Design review of a minibinder against small archaeal modifier protein 3

The target is small archaeal modifier protein 3 from Methanosarcinales.

Target sequence: MATVTVKLFANLREQAGKAKIEADGHDLKEVLNWLIEKHDGLEELIFDSKGLHPFIHVMVNGISVKDKDGLETILNDGDEIALFPPVSGG

Starting minibinder sequence: SKMALIKKHLKKIAKVLKKAKAAHPGDKEVENAIKVFKYASKVALYTGKPSAIKLIIKIMKQMLADKGEEPIKLLKKIKKDHVKEDKELNQ

The predicted pose of the binder on its target:
Amino acid sequence: MATVTVKLFANLREQAGKAKIEADGHDLKEVLNWLIEKHDGLEELIFDSKGLHPFIHVMVNGISVKDKDGLETILNDGDEIALFPPVSGG
Amino acid sequence: SKMALIKKHLKKIAKVLKKAKAAHPGDKEVENAIKVFKYASKVALYTGKPSAIKLIIKIMKQMLADKGEEPIKLLKKIKKDHVKEDKELNQ
Repeated sequence: MATVTVKLFANLREQAGKAKIEADGHDLKEVLNWLIEKHDGLEELIFDSKGLHPFIHVMVNGISVKDKDGLETILNDGDEIALFPPVSGG
Repeated sequence: SKMALIKKHLKKIAKVLKKAKAAHPGDKEVENAIKVFKYASKVALYTGKPSAIKLIIKIMKQMLADKGEEPIKLLKKIKKDHVKEDKELNQ
């Protein structure tokens, strides 16, 4: 269980009404599930019927989760998650 | 064409990021902005939607918000030109 900072950009920031949110979780999946539970409207922007939206981009401490373990990426206290919406349709 | 417009403005945004990198060598936020831009450019080219340029610029402005006024000013101009030129293509 780690305490992390989630940075939101573009329409994610607008939907949440915040640029930064503190969250707790063992891995990225837990943090994202917590995030969408607490903030109405984010789920549709982050996930589709198959999981993470295919054009969503997530970085942990400046490293894309595609270069890590994806949703299973383990988090540490003080980690910074940057979450960017799909660029496909602004 | 819409694809030509997207490519044109992606090139201009890339030049802004190159200048920001030169002005802030080793800056992690500038390096991250470049990584995000490279990913977002691929998606914009894949989808062919001019609206992607406005979203990319919004993200770049947010990531470069405290890296001087020049990148913000240049990104605002690119957005203005893009919106105008995209509107002209729809006529």

All structures and binding outcomes described here are computed predictions, not measurements.

The first variant, K35->L + Y46->E + A52->S + K58->Q, is predicted to bind far worse than the starting design, which remains the current lead. In the lead, binder K35 hydrogen bonds to the backbone of target G62, Y46 rests on target F55, A52 grazes target V87, and K58 forms a salt bridge with target E14. The variant cannot be placed reliably. Giving up two lysine interactions and an aromatic contact is a plausible cause, though no single change can be blamed.

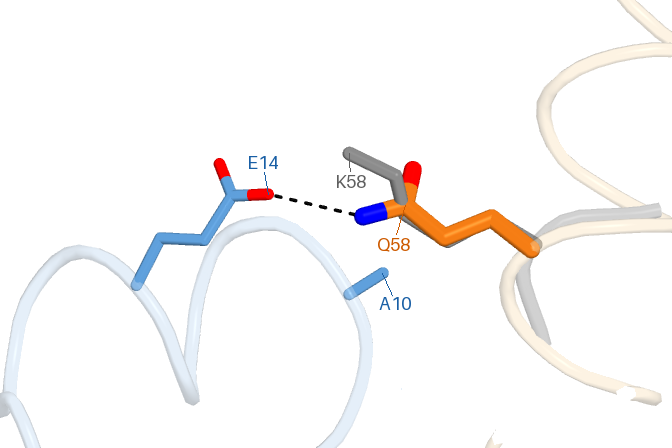
Binder K58->Q beside target A10 and E14, with the old side chain gray, the new one orange and target residues blue. These views use one predicted model apiece and draw its polar contacts as dashes; only those that persist from model to model count as bonds in the text.

N32->Q + A40->L + V43->Q + Y46->K, all on binder helix 2, comes out behind in the prediction. The original residues lie against target M59, F55, V87 and S88, and the variant has no dependable binding mode. Enlarging position 40 while making 43 and 46 more polar may suit this largely nonpolar surface poorly.

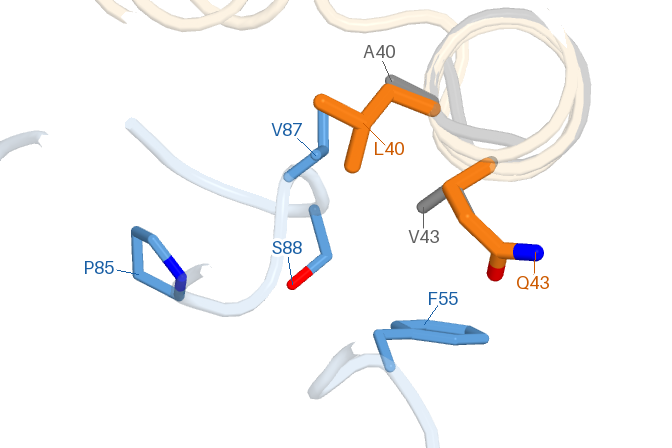
V43->Q and A40->L, overlaid on the earlier design's pose, with target F55, P85, V87 and S88.

Y39->F + K61->S is predicted to bind better and becomes the current lead. On helix 2, Y39 meets target H57 and hydrogen bonds to target K66 and the F55 backbone. Without the hydroxyl, F39 loses those bonds and settles against target F55, I56 and H57. Position 61, on helix 3, makes no lasting target contact as either residue, so position 39 is the likelier source of the gain, although the two are not tested apart.

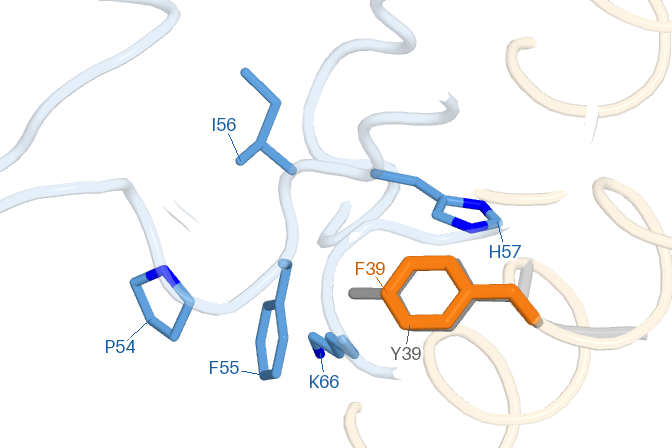
Y39->F among target P54, F55, I56, H57 and K66.

The single change E29->R falls far behind the lead in the prediction. This helix 2 glutamate forms a salt bridge with target K7 in the starting design, though it only brushes that lysine in the current lead. With arginine, the binder's placement becomes uncertain. Repulsion between two positive side chains could explain why so light a contact is this sensitive.

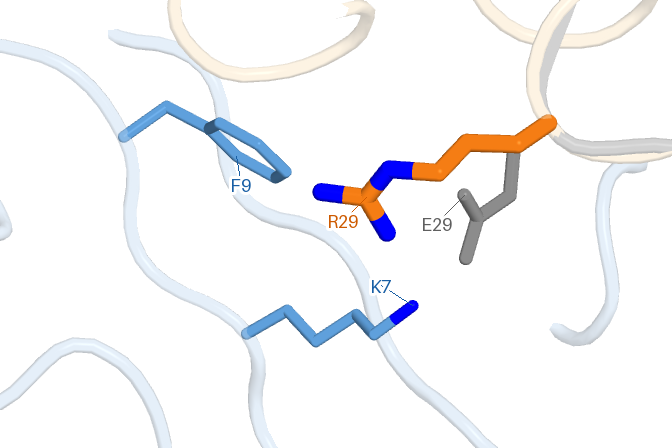
E29->R, overlaid on the earlier design's pose, near target K7 and F9.

F39->Y + L55->V + S61->A + Q62->E comes out level in the prediction and is not kept. Binder Y39 regains its hydrogen bond to the target F55 backbone, V55 still reaches target V87, and A61 stays off the interface. E62 preserves the glutamine's contacts, while binder N32 loses target M59. The changes may each be neutral, or small effects may cancel.

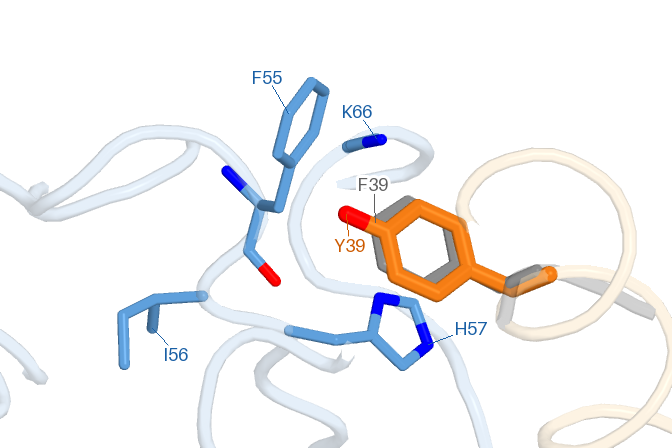
F39->Y with target F55, I56, H57 and K66.

With A52->T + L55->F, both on helix 3, the design is predicted to bind much worse. In the lead, A52 skims target V87 and G89, and L55 sits against target V87. Both replacements add bulk and may crowd the target's C-terminal tail, but the variant yields no trustworthy complex in which to check this.

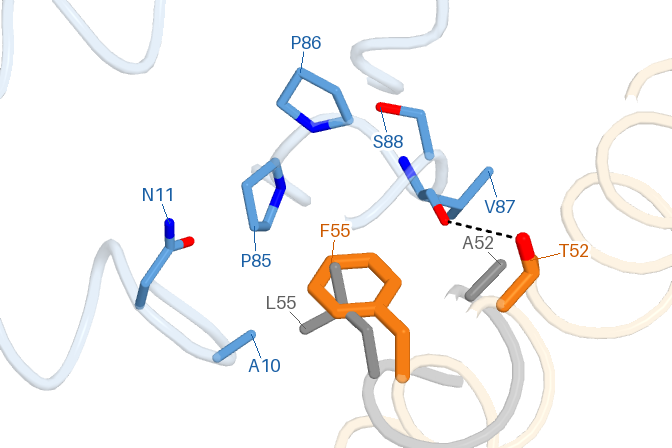
L55->F and A52->T with target A10, N11 and P85 through S88.

Q62->E alone leaves predicted binding about the same, so the lead stands. Either side chain reaches from helix 3 to lie along target F9 and R13 and hydrogen bond to the A10 backbone. The added negative charge brings no salt bridge with target R13, which fits the lack of a gain. Elsewhere, binder K35 slips away from target M59.

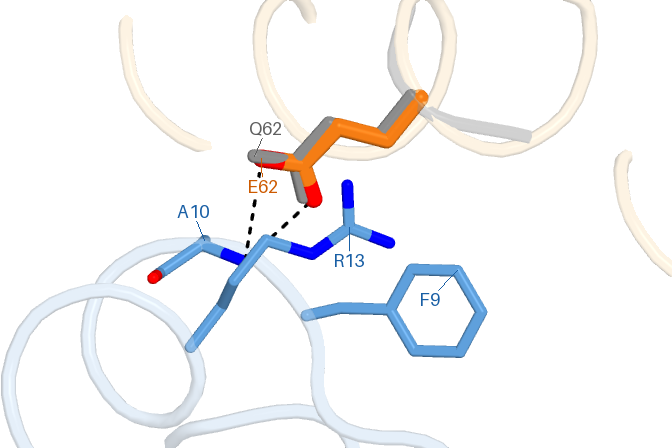
Q62->E beside target F9, A10 and R13.

K35->S + F39->N + V43->N + Q62->E comes out ahead in the prediction, and all four changes pass into the current lead. S35 gives up the lysine's contacts with target M59 and G62, while binder V36 picks up M59. N39 keeps only target H57 of the ring's partners, N43 meets target F55 and V87 as valine does, and E62 behaves like the glutamine. Since Q62->E is neutral alone, the helix 2 changes probably matter more. Small amides may suit a partly exposed surface, but the contacts do not clearly explain the gain.

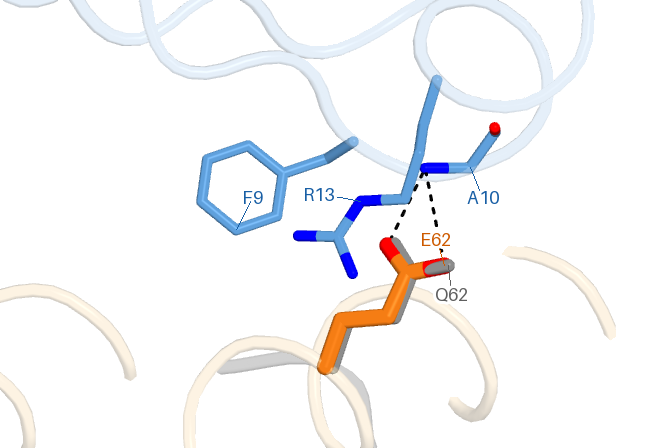
The Q62->E change of this variant, with target F9, A10 and R13.

V36->L + L55->I is predicted to bind far worse. On helix 2, V36 touches target M59 and F84, whereas the longer leucine keeps F84 and trades M59 for H57. Binder I55 still meets target V87. Both changes preserve hydrophobicity, so the loss probably reflects shape, through extra length at 36, altered branching at 55, or both.

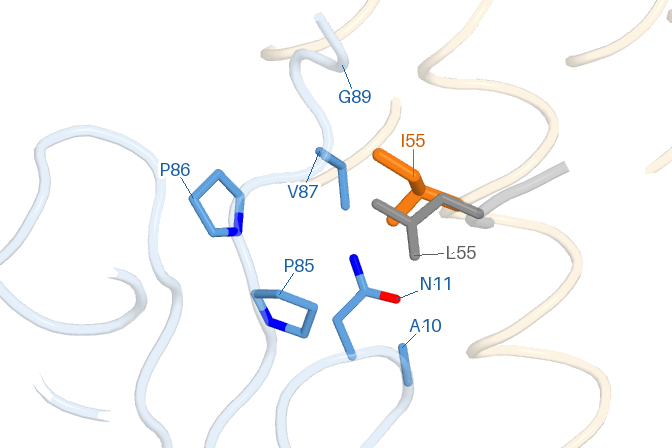
L55->I with target A10, N11, P85, P86, V87 and G89.

S35->K moves ahead in the prediction and is carried forward as the current lead. Serine at this helix 2 position has no stable partner, while lysine is long enough to donate a hydrogen bond to the backbone of target G62. That bond is the likely benefit, even though binder V36 loses target M59. The result suggests that the earlier four-change variant advanced despite K35->S.

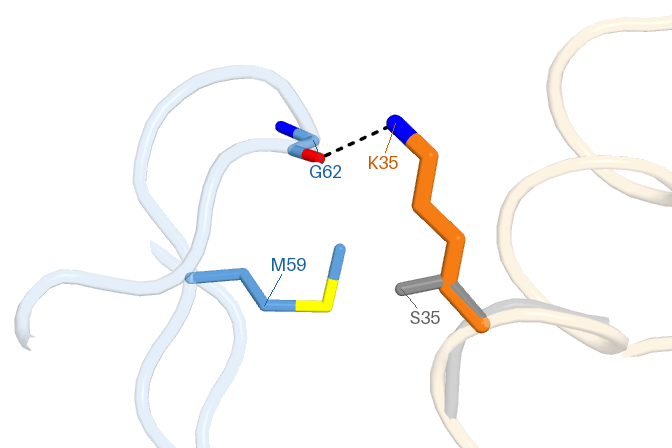
S35->K beside target M59 and G62.

For N32->E + N39->F + A52->D + E62->D, predicted binding is far worse. In the lead, N32 contacts target M59, N39 hydrogen bonds to target H57, A52 lies at the edge of target V87, and E62 spans target F9, A10 and R13. No reliable placement emerges for the variant. New charges beside nonpolar residues may be costly, and D62 may be too short to bond to target A10, but these effects cannot be separated.

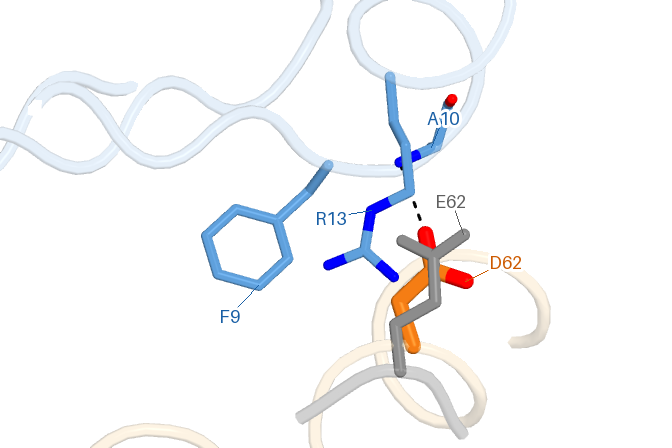
E62->D with target F9, A10 and R13.

I59->W puts the design far behind in the prediction. Binder I59 projects from helix 3 onto target F84 and P85, in the hydrophobic middle of the site. Tryptophan leaves the complex poorly defined, most likely because its large, rigid ring cannot fit where isoleucine does.

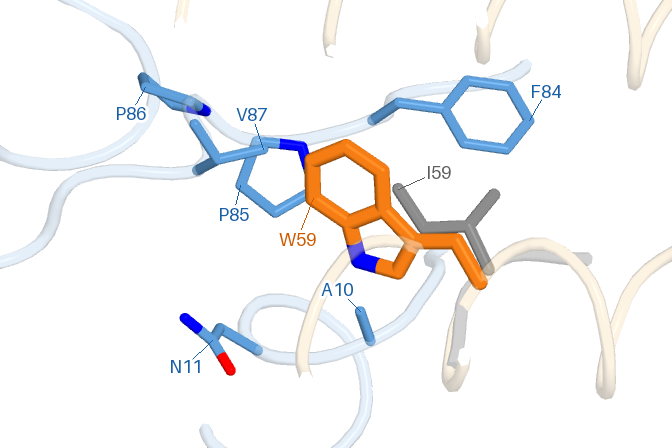
I59->W with target A10, N11 and F84 through V87.

The variant N43->Y is predicted to bind much worse than the lead. Tyrosine touches target F55 and V87 just as asparagine does, but binder T47, one turn along helix 2, loses its contact with target F55. The ring may be propping that end of the helix away from the target.

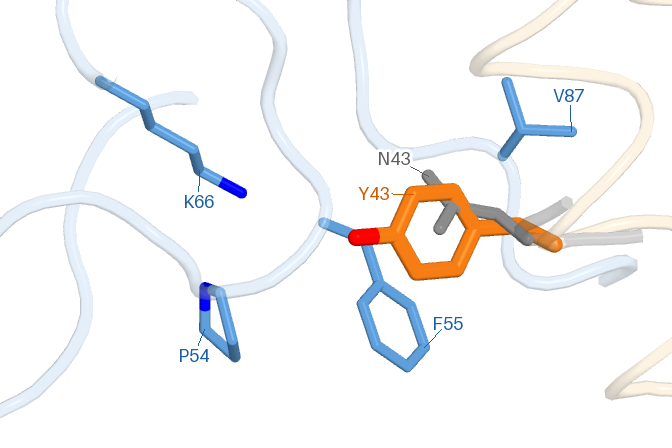
N43->Y with target P54, F55, K66 and V87.

At the same position, N43->E is about even with the lead in the prediction and is not adopted. Glutamate keeps target F55 and V87, adds P86 and S88, and hydrogen bonds to the backbone of V87 and S88. Binder T47, A52 and I59 also gain interactions with target S88, V87 and A10, respectively. The cost of stripping water from a carboxylate may offset this richer interface.

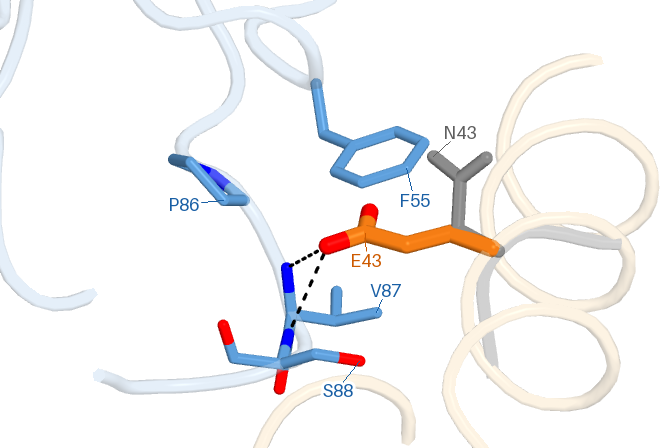
N43->E with target F55, P86, V87 and S88.

K35->H comes out behind in the prediction. Histidine makes only glancing contact with target H57, M59 and S64, and the hydrogen bond to the target G62 backbone disappears. Together with the serine comparison, this suggests that position 35 benefits from a donor on a long, flexible side chain.

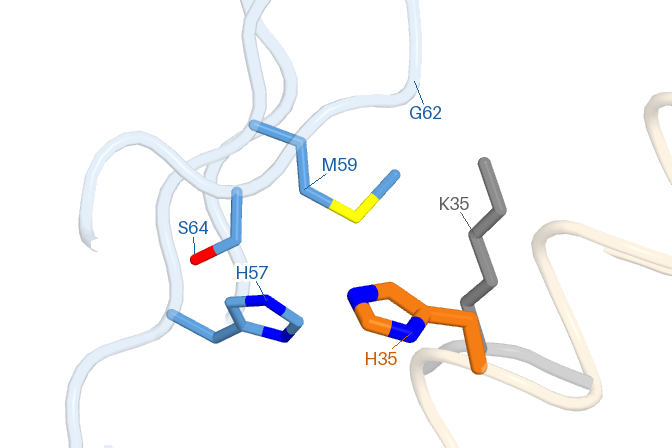
K35->H among target H57, M59, G62 and S64.

A44->F, on helix 2, is predicted to bind far worse. Alanine scarcely reaches target V87, whereas phenylalanine presses against it. Binder E29 gains a salt bridge with target K7 and V36 regains target M59, but T47 loses target F55 and I59 loses target P85. Such scattered effects suggest that the ring shifts the whole binder out of its preferred seat.

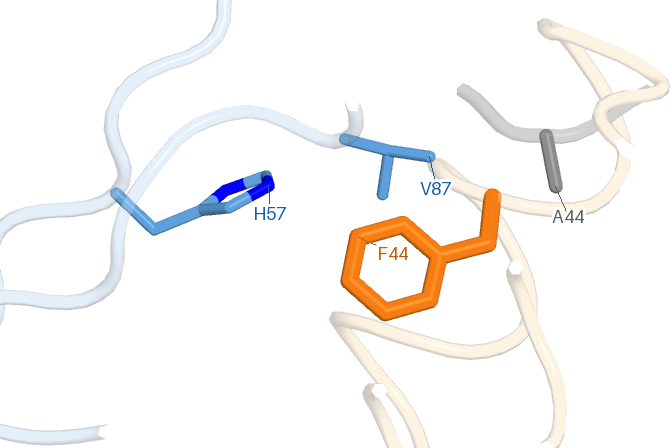
A44->F near target H57 and V87.

A40->L, now on its own, lands far behind in the prediction. Both residues contact target V87 from helix 2, but with leucine, binder I56 loses V87 and binder T47 loses target F55. Alanine probably leaves room for the target valine to nestle between the two helices, and leucine takes up that room.

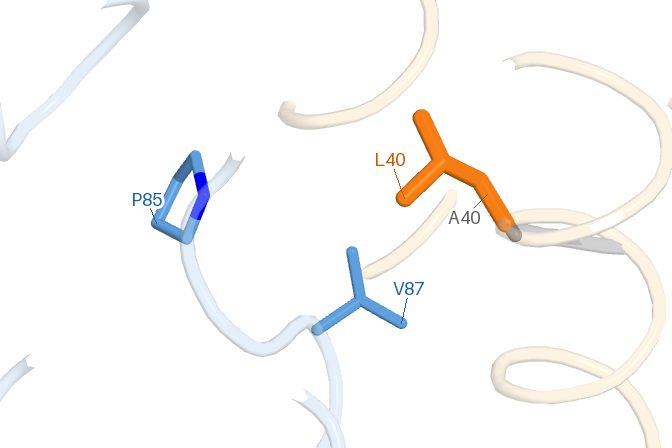
A40->L beside target P85 and V87.

With V36->M, the design is predicted to bind worse. Methionine retains the valine's contact with target F84 and extends to target H57, as leucine does in the earlier pair. A longer side chain may intrude where binder N39 meets that histidine, although no lost contact confirms this.

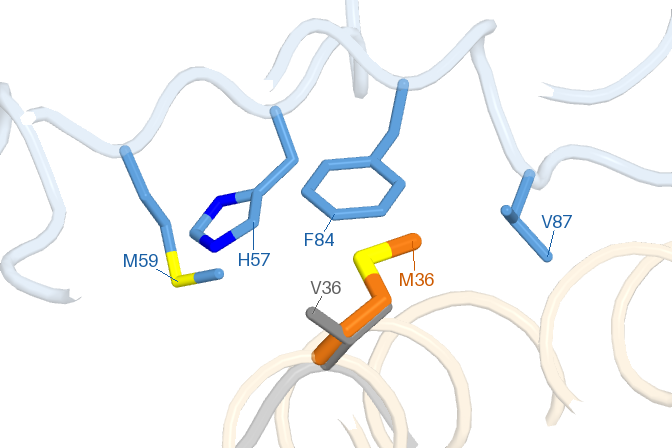
V36->M with target H57, M59, F84 and V87.

A40->N trails the lead in the prediction. Asparagine still touches target V87 and binder V36 gains target M59, but binder T47 again loses target F55. Since polar and nonpolar replacements both fall behind, size is the likely constraint at position 40.

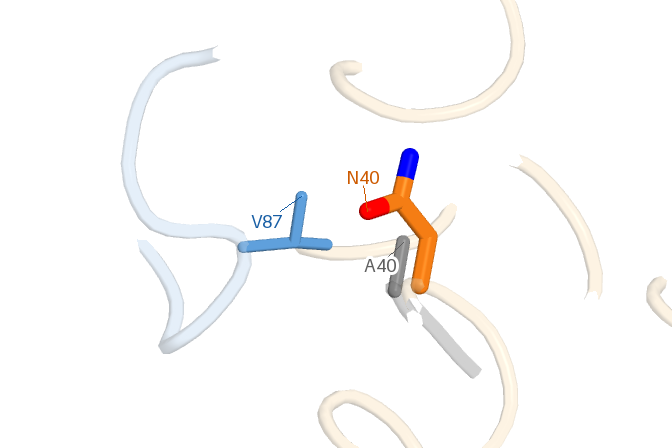
A40->N beside target V87.

The best design overall is the lead established by S35->K. It differs from the start by Y39->N + V43->N + K61->S + Q62->E, is predicted to bind far better, and has a confidently modelled interface.

Final sequence: SKMALIKKHLKKIAKVLKKAKAAHPGDKEVENAIKVFKNASKNALYTGKPSAIKLIIKIMSEMLADKGEEPIKLLKKIKKDHVKEDKELNQ

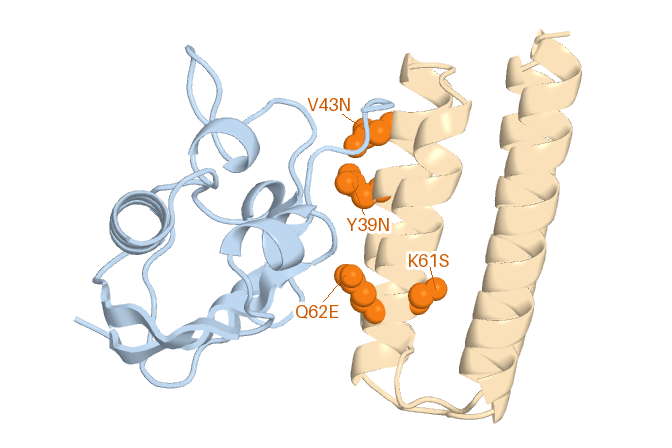
The whole final complex, with the target pale blue, the binder pale orange and the side chains that differ from the start as orange spheres.

The predictions favor a closely fitted nonpolar core on binder helices 2 and 3. Binder V36, I59 and M63 cover target F84, with M63 also meeting F9, while binder A40, L55 and I56 surround target V87. Alanine is preferred at 40 and 44, valine at 36 and isoleucine at 59. Binder Y46 and T47 cover target F55, and N32 meets target M59, though none of these three is tested alone.

Around that core, the favored design has polar side chains: lysine at 35 for the target G62 backbone, asparagine at 39 for target H57, and lysine at 58 for target E14. Of these, only K35 has its value isolated. Asparagine and glutamate serve about equally at 43, as do glutamine and glutamate at 62, beside target F9, A10 and R13.

The predictions disfavor large aromatic rings at binder positions 43, 44 and 59, longer side chains at 36 and 40, and arginine at 29 near target K7. Added contacts alone do not reliably improve predicted binding, and the safer course is to keep the core side chains compact and leave room for target V87.